Client: The target is a ribosomal protein S18 acetylase RimI-like enzyme from Brucellaceae: MNQFVWRKMRDTDVTAVTDVANSVHPDFPEDISVFQDRFDLYPAGCFVLENDNNIVGYGISHPWALDEAPALNSLLEVLPPSASSYYLHDVALSEKARSGGNASKLLKLMVQQAQDDGFDAMALVAVNGSRPFWERQGFSVRDVAALAQKLKSYSDDAHYMVRFLKNI

My starting nanobody, numbered sequentially, is: EVKLVESGGGLVQPGGSLRLSCAASGFTSIIIRMGWYRQTPGKQRDLVADIFRGGSAYYGDSVKGRFTISRDNTKNTVYLQMNSLKPEDTAVYYCAAVERKSPQEVYWGQGTQVTVSS

Computed backbone of the complex, before any changes:
């Protein structure tokens, strides 16, 4: 069966998630402790994609301040008290999991999680030419002068993007 | 006028339990996050637990496994079930709430004393 299924990440998945990240994001290396930190702080925002009992993708999201982004390869250690955005840290798919709409399916799950917890804004830093994909998902570039150096540390084509969610 | 009213504090023996409640009123939009902080004299307020509208909860390391936070969105009320209480849990416990609006403000209650002593 060529079935890809998103589910919530478990503590035991962190090693496999790190292996996928190293394969998919060689230009943005992050230590296993970064994935463990996000999972410990907000497991509700952490998802894995399974195919035949193998992890072939993941998504990591968490509350964060609007108009801020964490540094690459850094620990959050704590969620800020005034976290006004649902921040998409990372979405990664192994090659065989691409082109099947799996990223769009994950985003629907993350939108639902964000709305369930009361968020009305989602945010991310788009890299690797991914801006057109995120624009199709309702995100728009948001120019934040204070982020300029942080975005440059990601890459020259990094954009901070925001999507406002409808009020319930 | 926004108000947070705590209740349920008191004196308890080590190993005992207490349940704190905090009722919120006067908010004009949804309360995205409610939580409990505690403070001992001469120290900063420390996060004990908080909970988002959908039920996603976060706990301070010293209370994880012993305390449970919950909320009732229809009553805008947050609860803290405190089990296996220790003398080091002695503090003033403050309710906090965050409205979904901009700029985002944290609203605080007056606090309720919890004392754990033999």
């Amino acid at each position: 069966m060529n079935q890809f299924v998103w589910r919530k990440m478990r503590d035991t998945d962190v090693t496999a998630v790190t292996d996928v990240a190293n394969s998919v994001h060689p230009d943005f290396p992050e230590d296993i402790s970064v994935f463990q930190d996000r999972f410990d702080l907000y497991p509700a925002g952490c998802f894995v994609l399974e195919n035949d009992n193998n992890i072939v993708g993941y998504g990591i999201s968490h509350p964060w301040a609007l108009d801020e982004a964490p540094a690459l390869n850094s620990l959050l250690e704590v969620l800020p008290p005034s976290a006004s955005s649902y921040y998409l840290h990372d979405v990664a798919l192994s090659e065989k999991a691409r082109s099947g709409g799996n990223a769009s399916k994950l985003l629907k799950l993350m939108v639902q999680q964000a709305q369930d917890d009361g968020f009305d804004a989602m945010a991310l830093v788009a890299v690797n030419g991914s801006r057109p994909f995120w624009e199709r998902q309702g995100f728009s570039v948001r120019d934040v002068a204070a982020l300029a150096q942080k975005l440059k540390s990601y890459s020259d084509d990094a954009h901070y993007m925001v999507r406002f969610l409808k009020n319930i | 006028e926004v108000k947070l009213v705590e209740s349920g504090g008191g004196l308890v023996q080590p190993g005992g339990s207490l349940r704190l409640s905090c009722a919120a009123s006067g908010f004009t939009s949804i309360i995205i996050r409610m939580g409990w902080y505690r403070q001992t004299p001469g120290k900063q307020r420390d996060l004990v637990a908080d909970i988002f509208r959908g039920g996603s909860a976060y706990y301070g390391d010293s209370v994880k496994g012993r305390f449970t936070i919950s909320r009732d969105n229809t009553k805008n009320t947050v609860y803290l079930q405190m089990n296996s209480l220790k003398p080091e849990d002695t503090a003033v416990y403050y309710c906090a709430a965050v409205e979904r609006k901009s700029p985002q403000e944290v609203y605080w209650g007056q606090g309720t004393q919890v004392t754990v002593s033999s």

Consultant: Nothing here comes from an assay; every structure and effect on binding is a model's prediction.

Client: Would ordering F52K as a first step give me a better binder?

Consultant: No, it is predicted to be far worse. The binder's F52, in CDR2, rests against target Y42, P63, D117 and F119. With lysine there, no reliable binding pose emerges. A flexible, charged side chain probably suits this largely hydrophobic patch poorly.

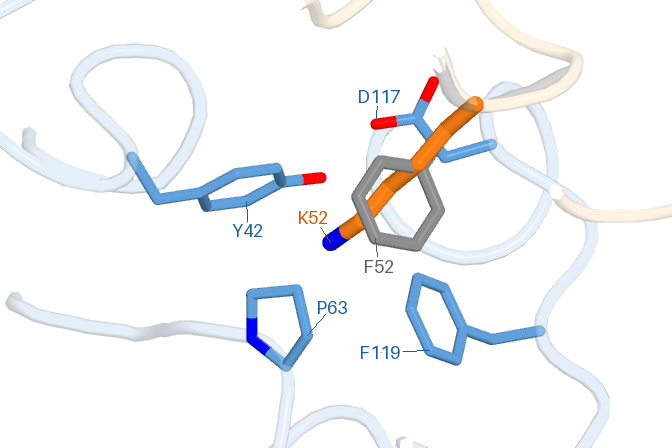
F52K overlaid on the earlier pose, with the old side chain gray, the new one orange, and target Y42, P63, D117 and F119 blue. Each close-up shows one of several predicted models, with close polar atoms joined by dashes; the text counts only contacts that most of the models share.

Client: If we swap in R33Q+R100Q, does the binder hold on any differently?

Consultant: Not really; predicted binding is about the same, so neither edit is kept. In CDR1, R33 hydrogen-bonds to the target backbone at P80 and P81, whereas Q33 reaches P81 and A83. In CDR3, Q100 keeps the bond to target G118's backbone but gives up the F119 contact and the salt bridge to D120.

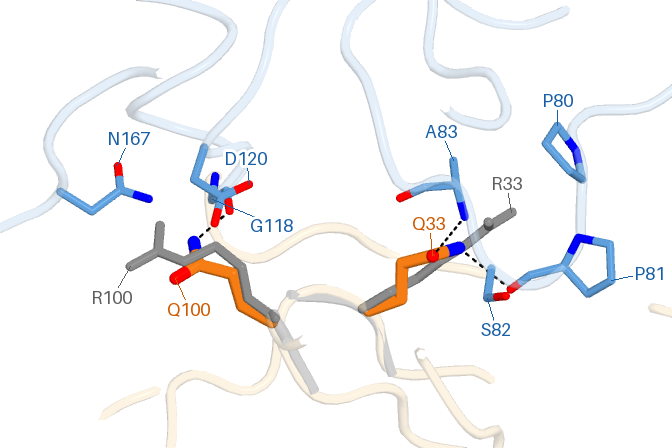
R33Q+R100Q with target P80, P81, A83, G118 and D120.

Client: Good or bad for binding: R100Q alone?

Consultant: Good, by prediction, and it becomes the best design so far. Q100 still bonds to target G118 and touches D120. Nearby, binder P103 meets target S84 as binder Q104 lets go of S82 through S84. The contacts don't clearly explain the gain, but the salt bridge appears dispensable. Comparison with the previous step suggests that R33Q cancels this benefit.

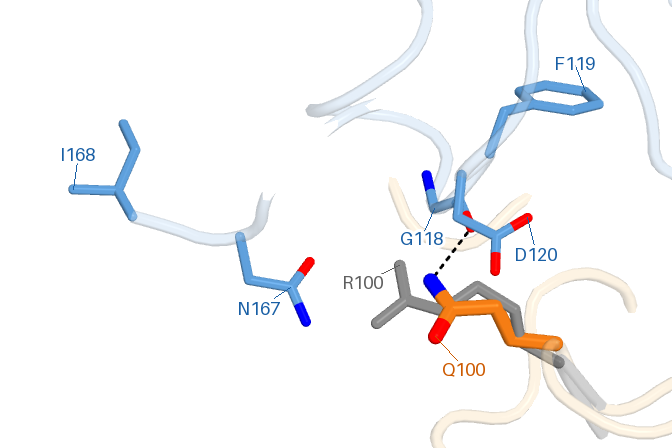
R100Q with target G118, F119 and D120.

Client: What would you anticipate from adding F52R+Q100H?

Consultant: A steep predicted decline, with no dependable pose. The edits remove the ring lying against target Y42, P63 and F119 and replace the glutamine bonded to G118. Their effects can't be separated, though the resemblance to F52K suggests that a positive charge is a poor substitute for that ring.

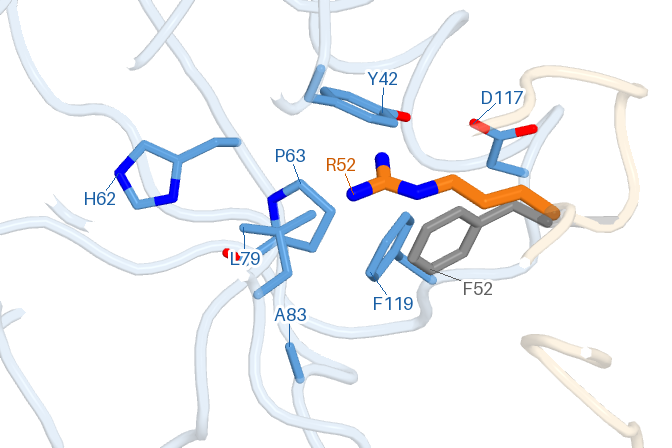
F52R overlaid on the earlier pose, with target Y42, P63, D117 and F119.

Client: Does F52Y+Y58I turn this into a better or a worse binder?

Consultant: A worse one, as modelled, so we keep only R100Q. Y52 touches the same target residues as F52, and I58, also in CDR2, still meets target L41. In CDR3, Q104 regains contacts while P103 loses its own. Isoleucine may cover L41 less well than a broad ring, but the contacts don't reveal which edit is responsible.

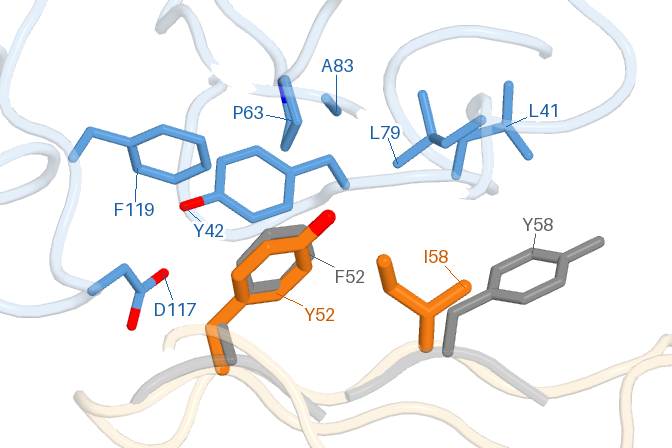
F52Y+Y58I with target L41, Y42, P63 and F119.

Client: Relative to the best design so far, would G54I+G55R+Y58M raise or lower binding?

Consultant: Lower it sharply, the prediction says, leaving no convincing placement. Beforehand, binder G54 uses its backbone to hydrogen-bond with target D116 and D117, G55 grazes D117, and Y58 leans on L41. Glycines permit tight turns and close approach, so bulky replacements could disrupt this part of CDR2. Losing the Y58 ring may also contribute.

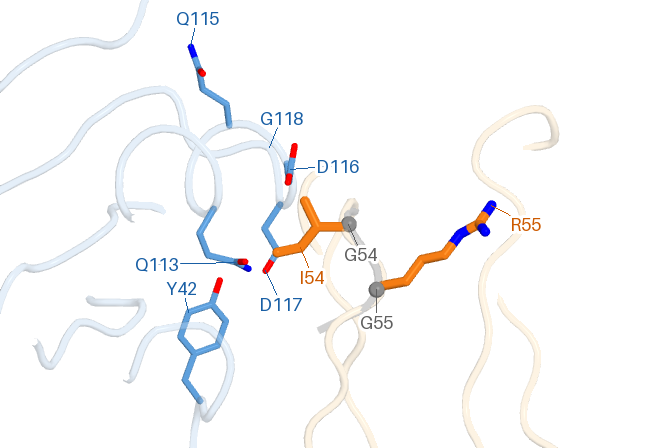
G54I+G55R overlaid on the earlier pose, with target D116, D117 and G118.

Client: Would ordering F52Y+R53Y give me a better binder than I have now?

Consultant: Yes, it is predicted to be better, and both edits join R100Q. Y52 stays against target P63, D117 and F119, trading its Y42 contact for a hydrogen bond to A83's backbone. Y53, like the arginine, lies against target D117 and G118 with a backbone bond to D117. Binder S56 adds a backbone bond to D117, while R33 loses its bond to P80. Neither edit earns sole credit, but tyrosine evidently fits at 52, which casts suspicion on Y58I in the earlier pair.

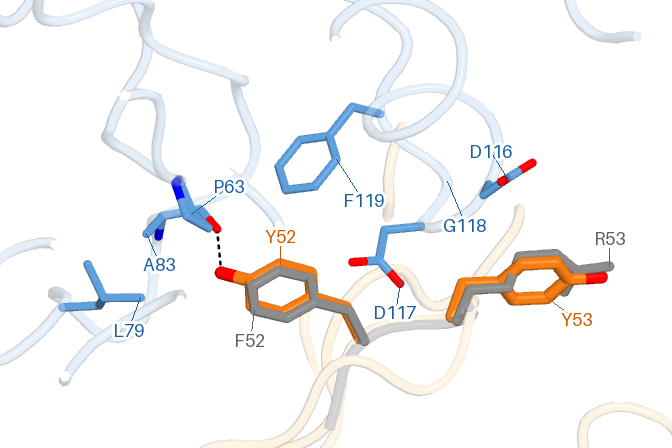
F52Y+R53Y with target P63, A83, D117, G118 and F119.

Client: If we swap in Y58N+K101E, does the grip change?

Consultant: Yes, the modelled binder loses hold badly and has no trustworthy pose. Its Y58 sits against target D40 and L41, and asparagine offers much less surface. K101, in CDR3, only brushes target D120, but glutamate would bring like charges together. Either change could hurt.

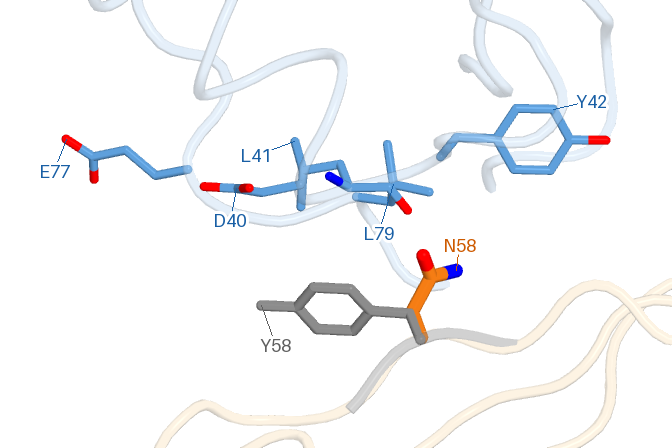
Y58N overlaid on the earlier pose, with target D40, L41 and Y42.

Client: Good or bad for binding: Y53L+G55D?

Consultant: Very bad, in the prediction, and the binder shifts position. L53 touches target S82 instead of D117 and G118. G55's backbone bond to target D117 disappears, and D55 finds no stable partner. Aspartate beside the target's acidic D116 and D117 plausibly repels the loop, although losing the ring at 53 may matter too.

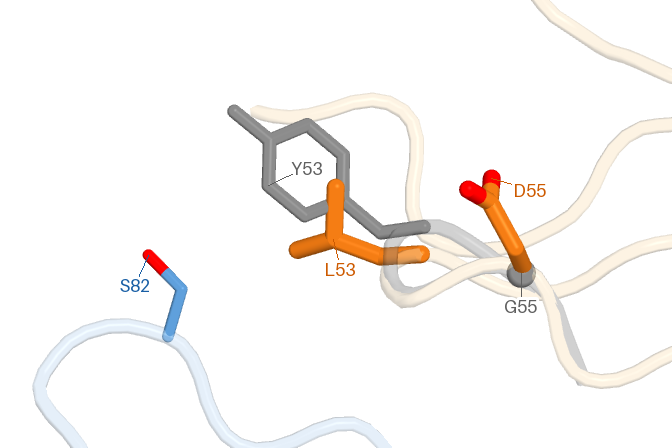
Y53L+G55D with target S82, the old binder overlaid on the new pose.

Client: What outcome would you anticipate for S56Q+K101S+V106Q?

Consultant: A large decline in computed binding, without a credible pose. S56, in CDR2, nestles against target Y42 and hydrogen-bonds to Q113 and D117, where glutamine may be too long. V106, in CDR3, offers target P81 and S82 a compact nonpolar surface that glutamine lacks. K101's contact with target D120 is marginal, but this step isolates none of the edits.

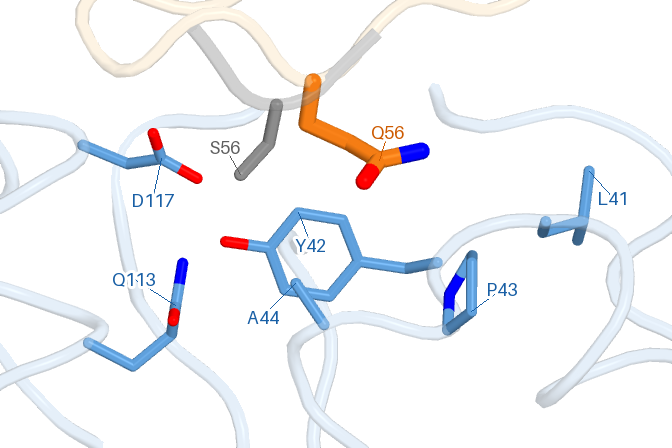
S56Q with target Y42, Q113 and D117.

Client: How do you assess Y58N+K101E+Q104G: a better or a worse binder?

Consultant: A far worse one is predicted, again with no reliable placement. Binder Q104 has no lasting target contact at this point, and removing its side chain doesn't rescue the other two edits. The likely problems remain lost packing on target D40 and L41 and added negative charge near D120.

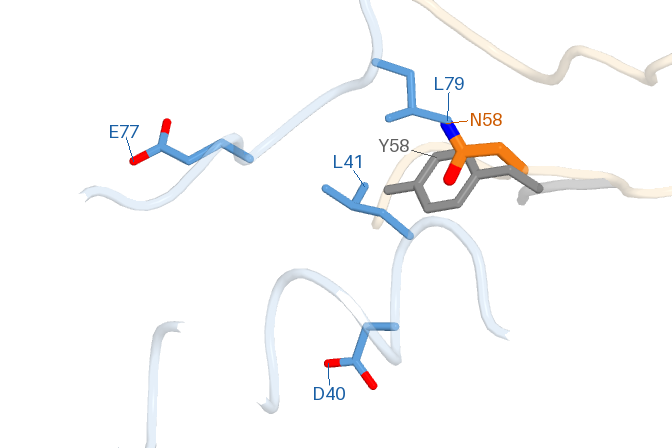
Y58N with target D40, L41, E77 and L79.

Client: Against the best design so far, would V98S+S102T+Q104G raise or lower binding?

Consultant: Raise it, according to the model, so these CDR3 edits carry forward. V98 only skims target P81 and S84, whereas S98 hydrogen-bonds to P81's backbone. Position 102 still has no steady contact, and G104 lightly touches target S82 and S84. Binder Y52 regains target Y42 and loses its A83 bond, and G55 loses its bond to D117. A small hydroxyl satisfying exposed backbone is a plausible explanation, though glycine could also help the loop settle.

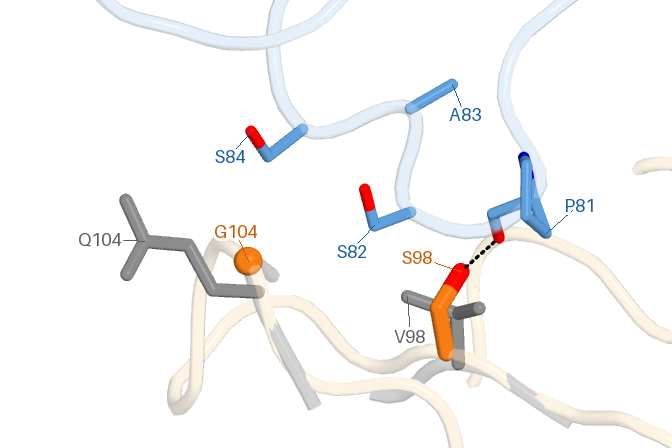
V98S+Q104G with target P81, S82, A83 and S84.

Client: Would ordering S56D+Y58A improve on what I have now?

Consultant: No, expect a far worse binder, with no well-defined pose. Aspartate replaces a serine bonded to target Q113 and D117, probably setting one acid against another. Alanine also removes the ring covering target L41, so both changes are suspect.

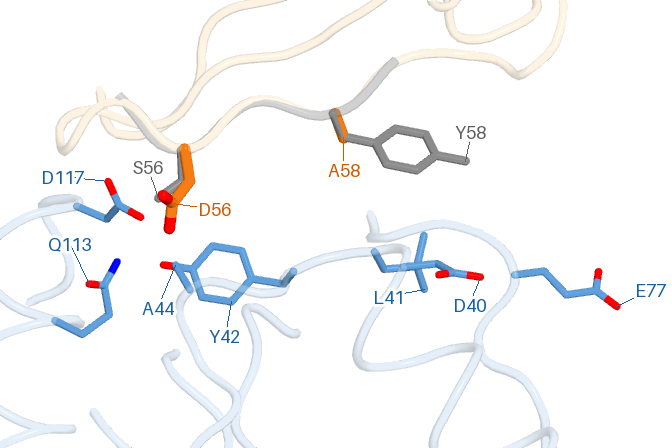
S56D+Y58A overlaid on the earlier pose, with target L41, Y42, Q113 and D117.

Client: If we swap in V106G, does the binder hold on any differently?

Consultant: Yes, its predicted hold is far weaker, and it can't be placed with confidence. This single edit removes the side chain resting on target P81 and S82. Valine likely supplies useful nonpolar contact with the proline ring, and may also restrain CDR3 in a way glycine cannot.

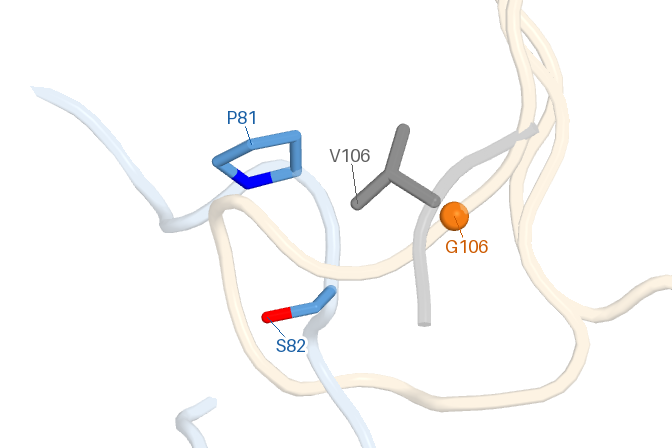
V106G overlaid on the earlier pose, with target P81 and S82.

Client: Good or bad for binding: R33L+G104H?

Consultant: Neither, as predicted, so the pair isn't adopted. L33 gives up arginine's hydrogen bond to target P81 but lies against P81 and A83. H104 reaches target D67 with a hydrogen bond, and binder P103 gains a backbone bond to S82. The gains and losses may simply offset each other.

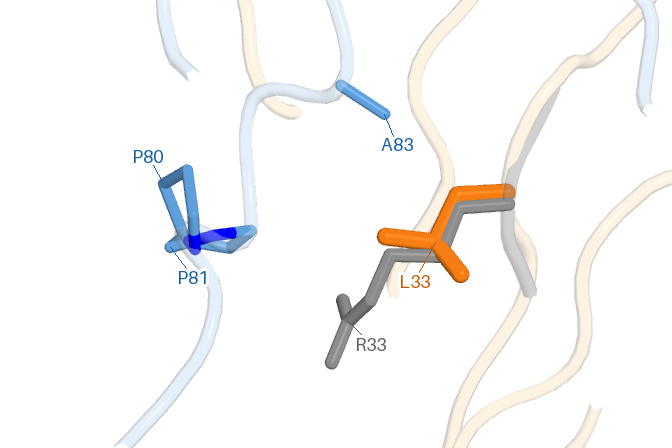
R33L with target P80, P81 and A83.

Client: Which design comes out best overall?

Consultant: The one carrying F52Y+R53Y+V98S+R100Q+S102T+Q104G, which has a confidently modelled interface and is predicted to bind far better than the start: EVKLVESGGGLVQPGGSLRLSCAASGFTSIIIRMGWYRQTPGKQRDLVADIYYGGSAYYGDSVKGRFTISRDNTKNTVYLQMNSLKPEDTAVYYCAASEQKTPGEVYWGQGTQVTVSS

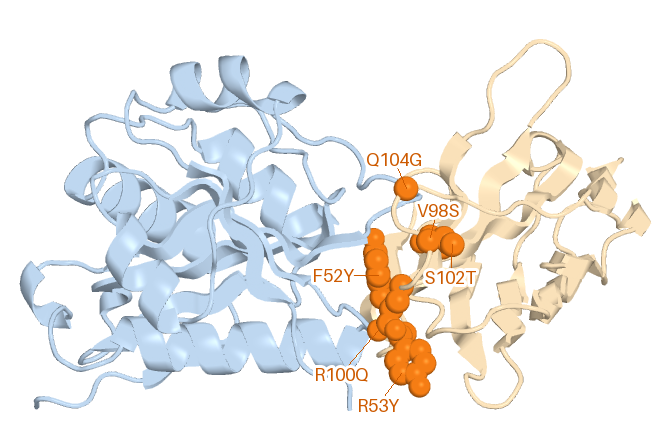
The final complex, with the target pale blue, the binder pale orange and side chains that differ from the start as orange spheres.

Client: What does this target want from a binder?

Consultant: The predictions favor a CDR2 that mixes aromatic rings with small residues. That means phenylalanine or tyrosine at 52 against target Y42, P63 and F119, tyrosine at 53 along D117 and G118, and tyrosine at 58 over L41. Between them, binder G54, G55 and S56 appear to allow close hydrogen bonding around target Q113, D116 and D117.

Elsewhere, they favor hydrogen bonds to the target's backbone, from binder R33 and S98 to P81 and from Q100 to G118, along with V106 against P81. Binder I32 also contacts target G118 and F119, but no step tests it.

They disfavor positive charge at 52, bulky or acidic residues at 54 through 56, loss of the ring at 58, and glycine or glutamine at 106, although much of this rests on combined edits. Acidic as this target surface is, neutral residues replace two of the binder's arginines in the best design, so fit and backbone hydrogen bonds seem to count for more than opposite charge.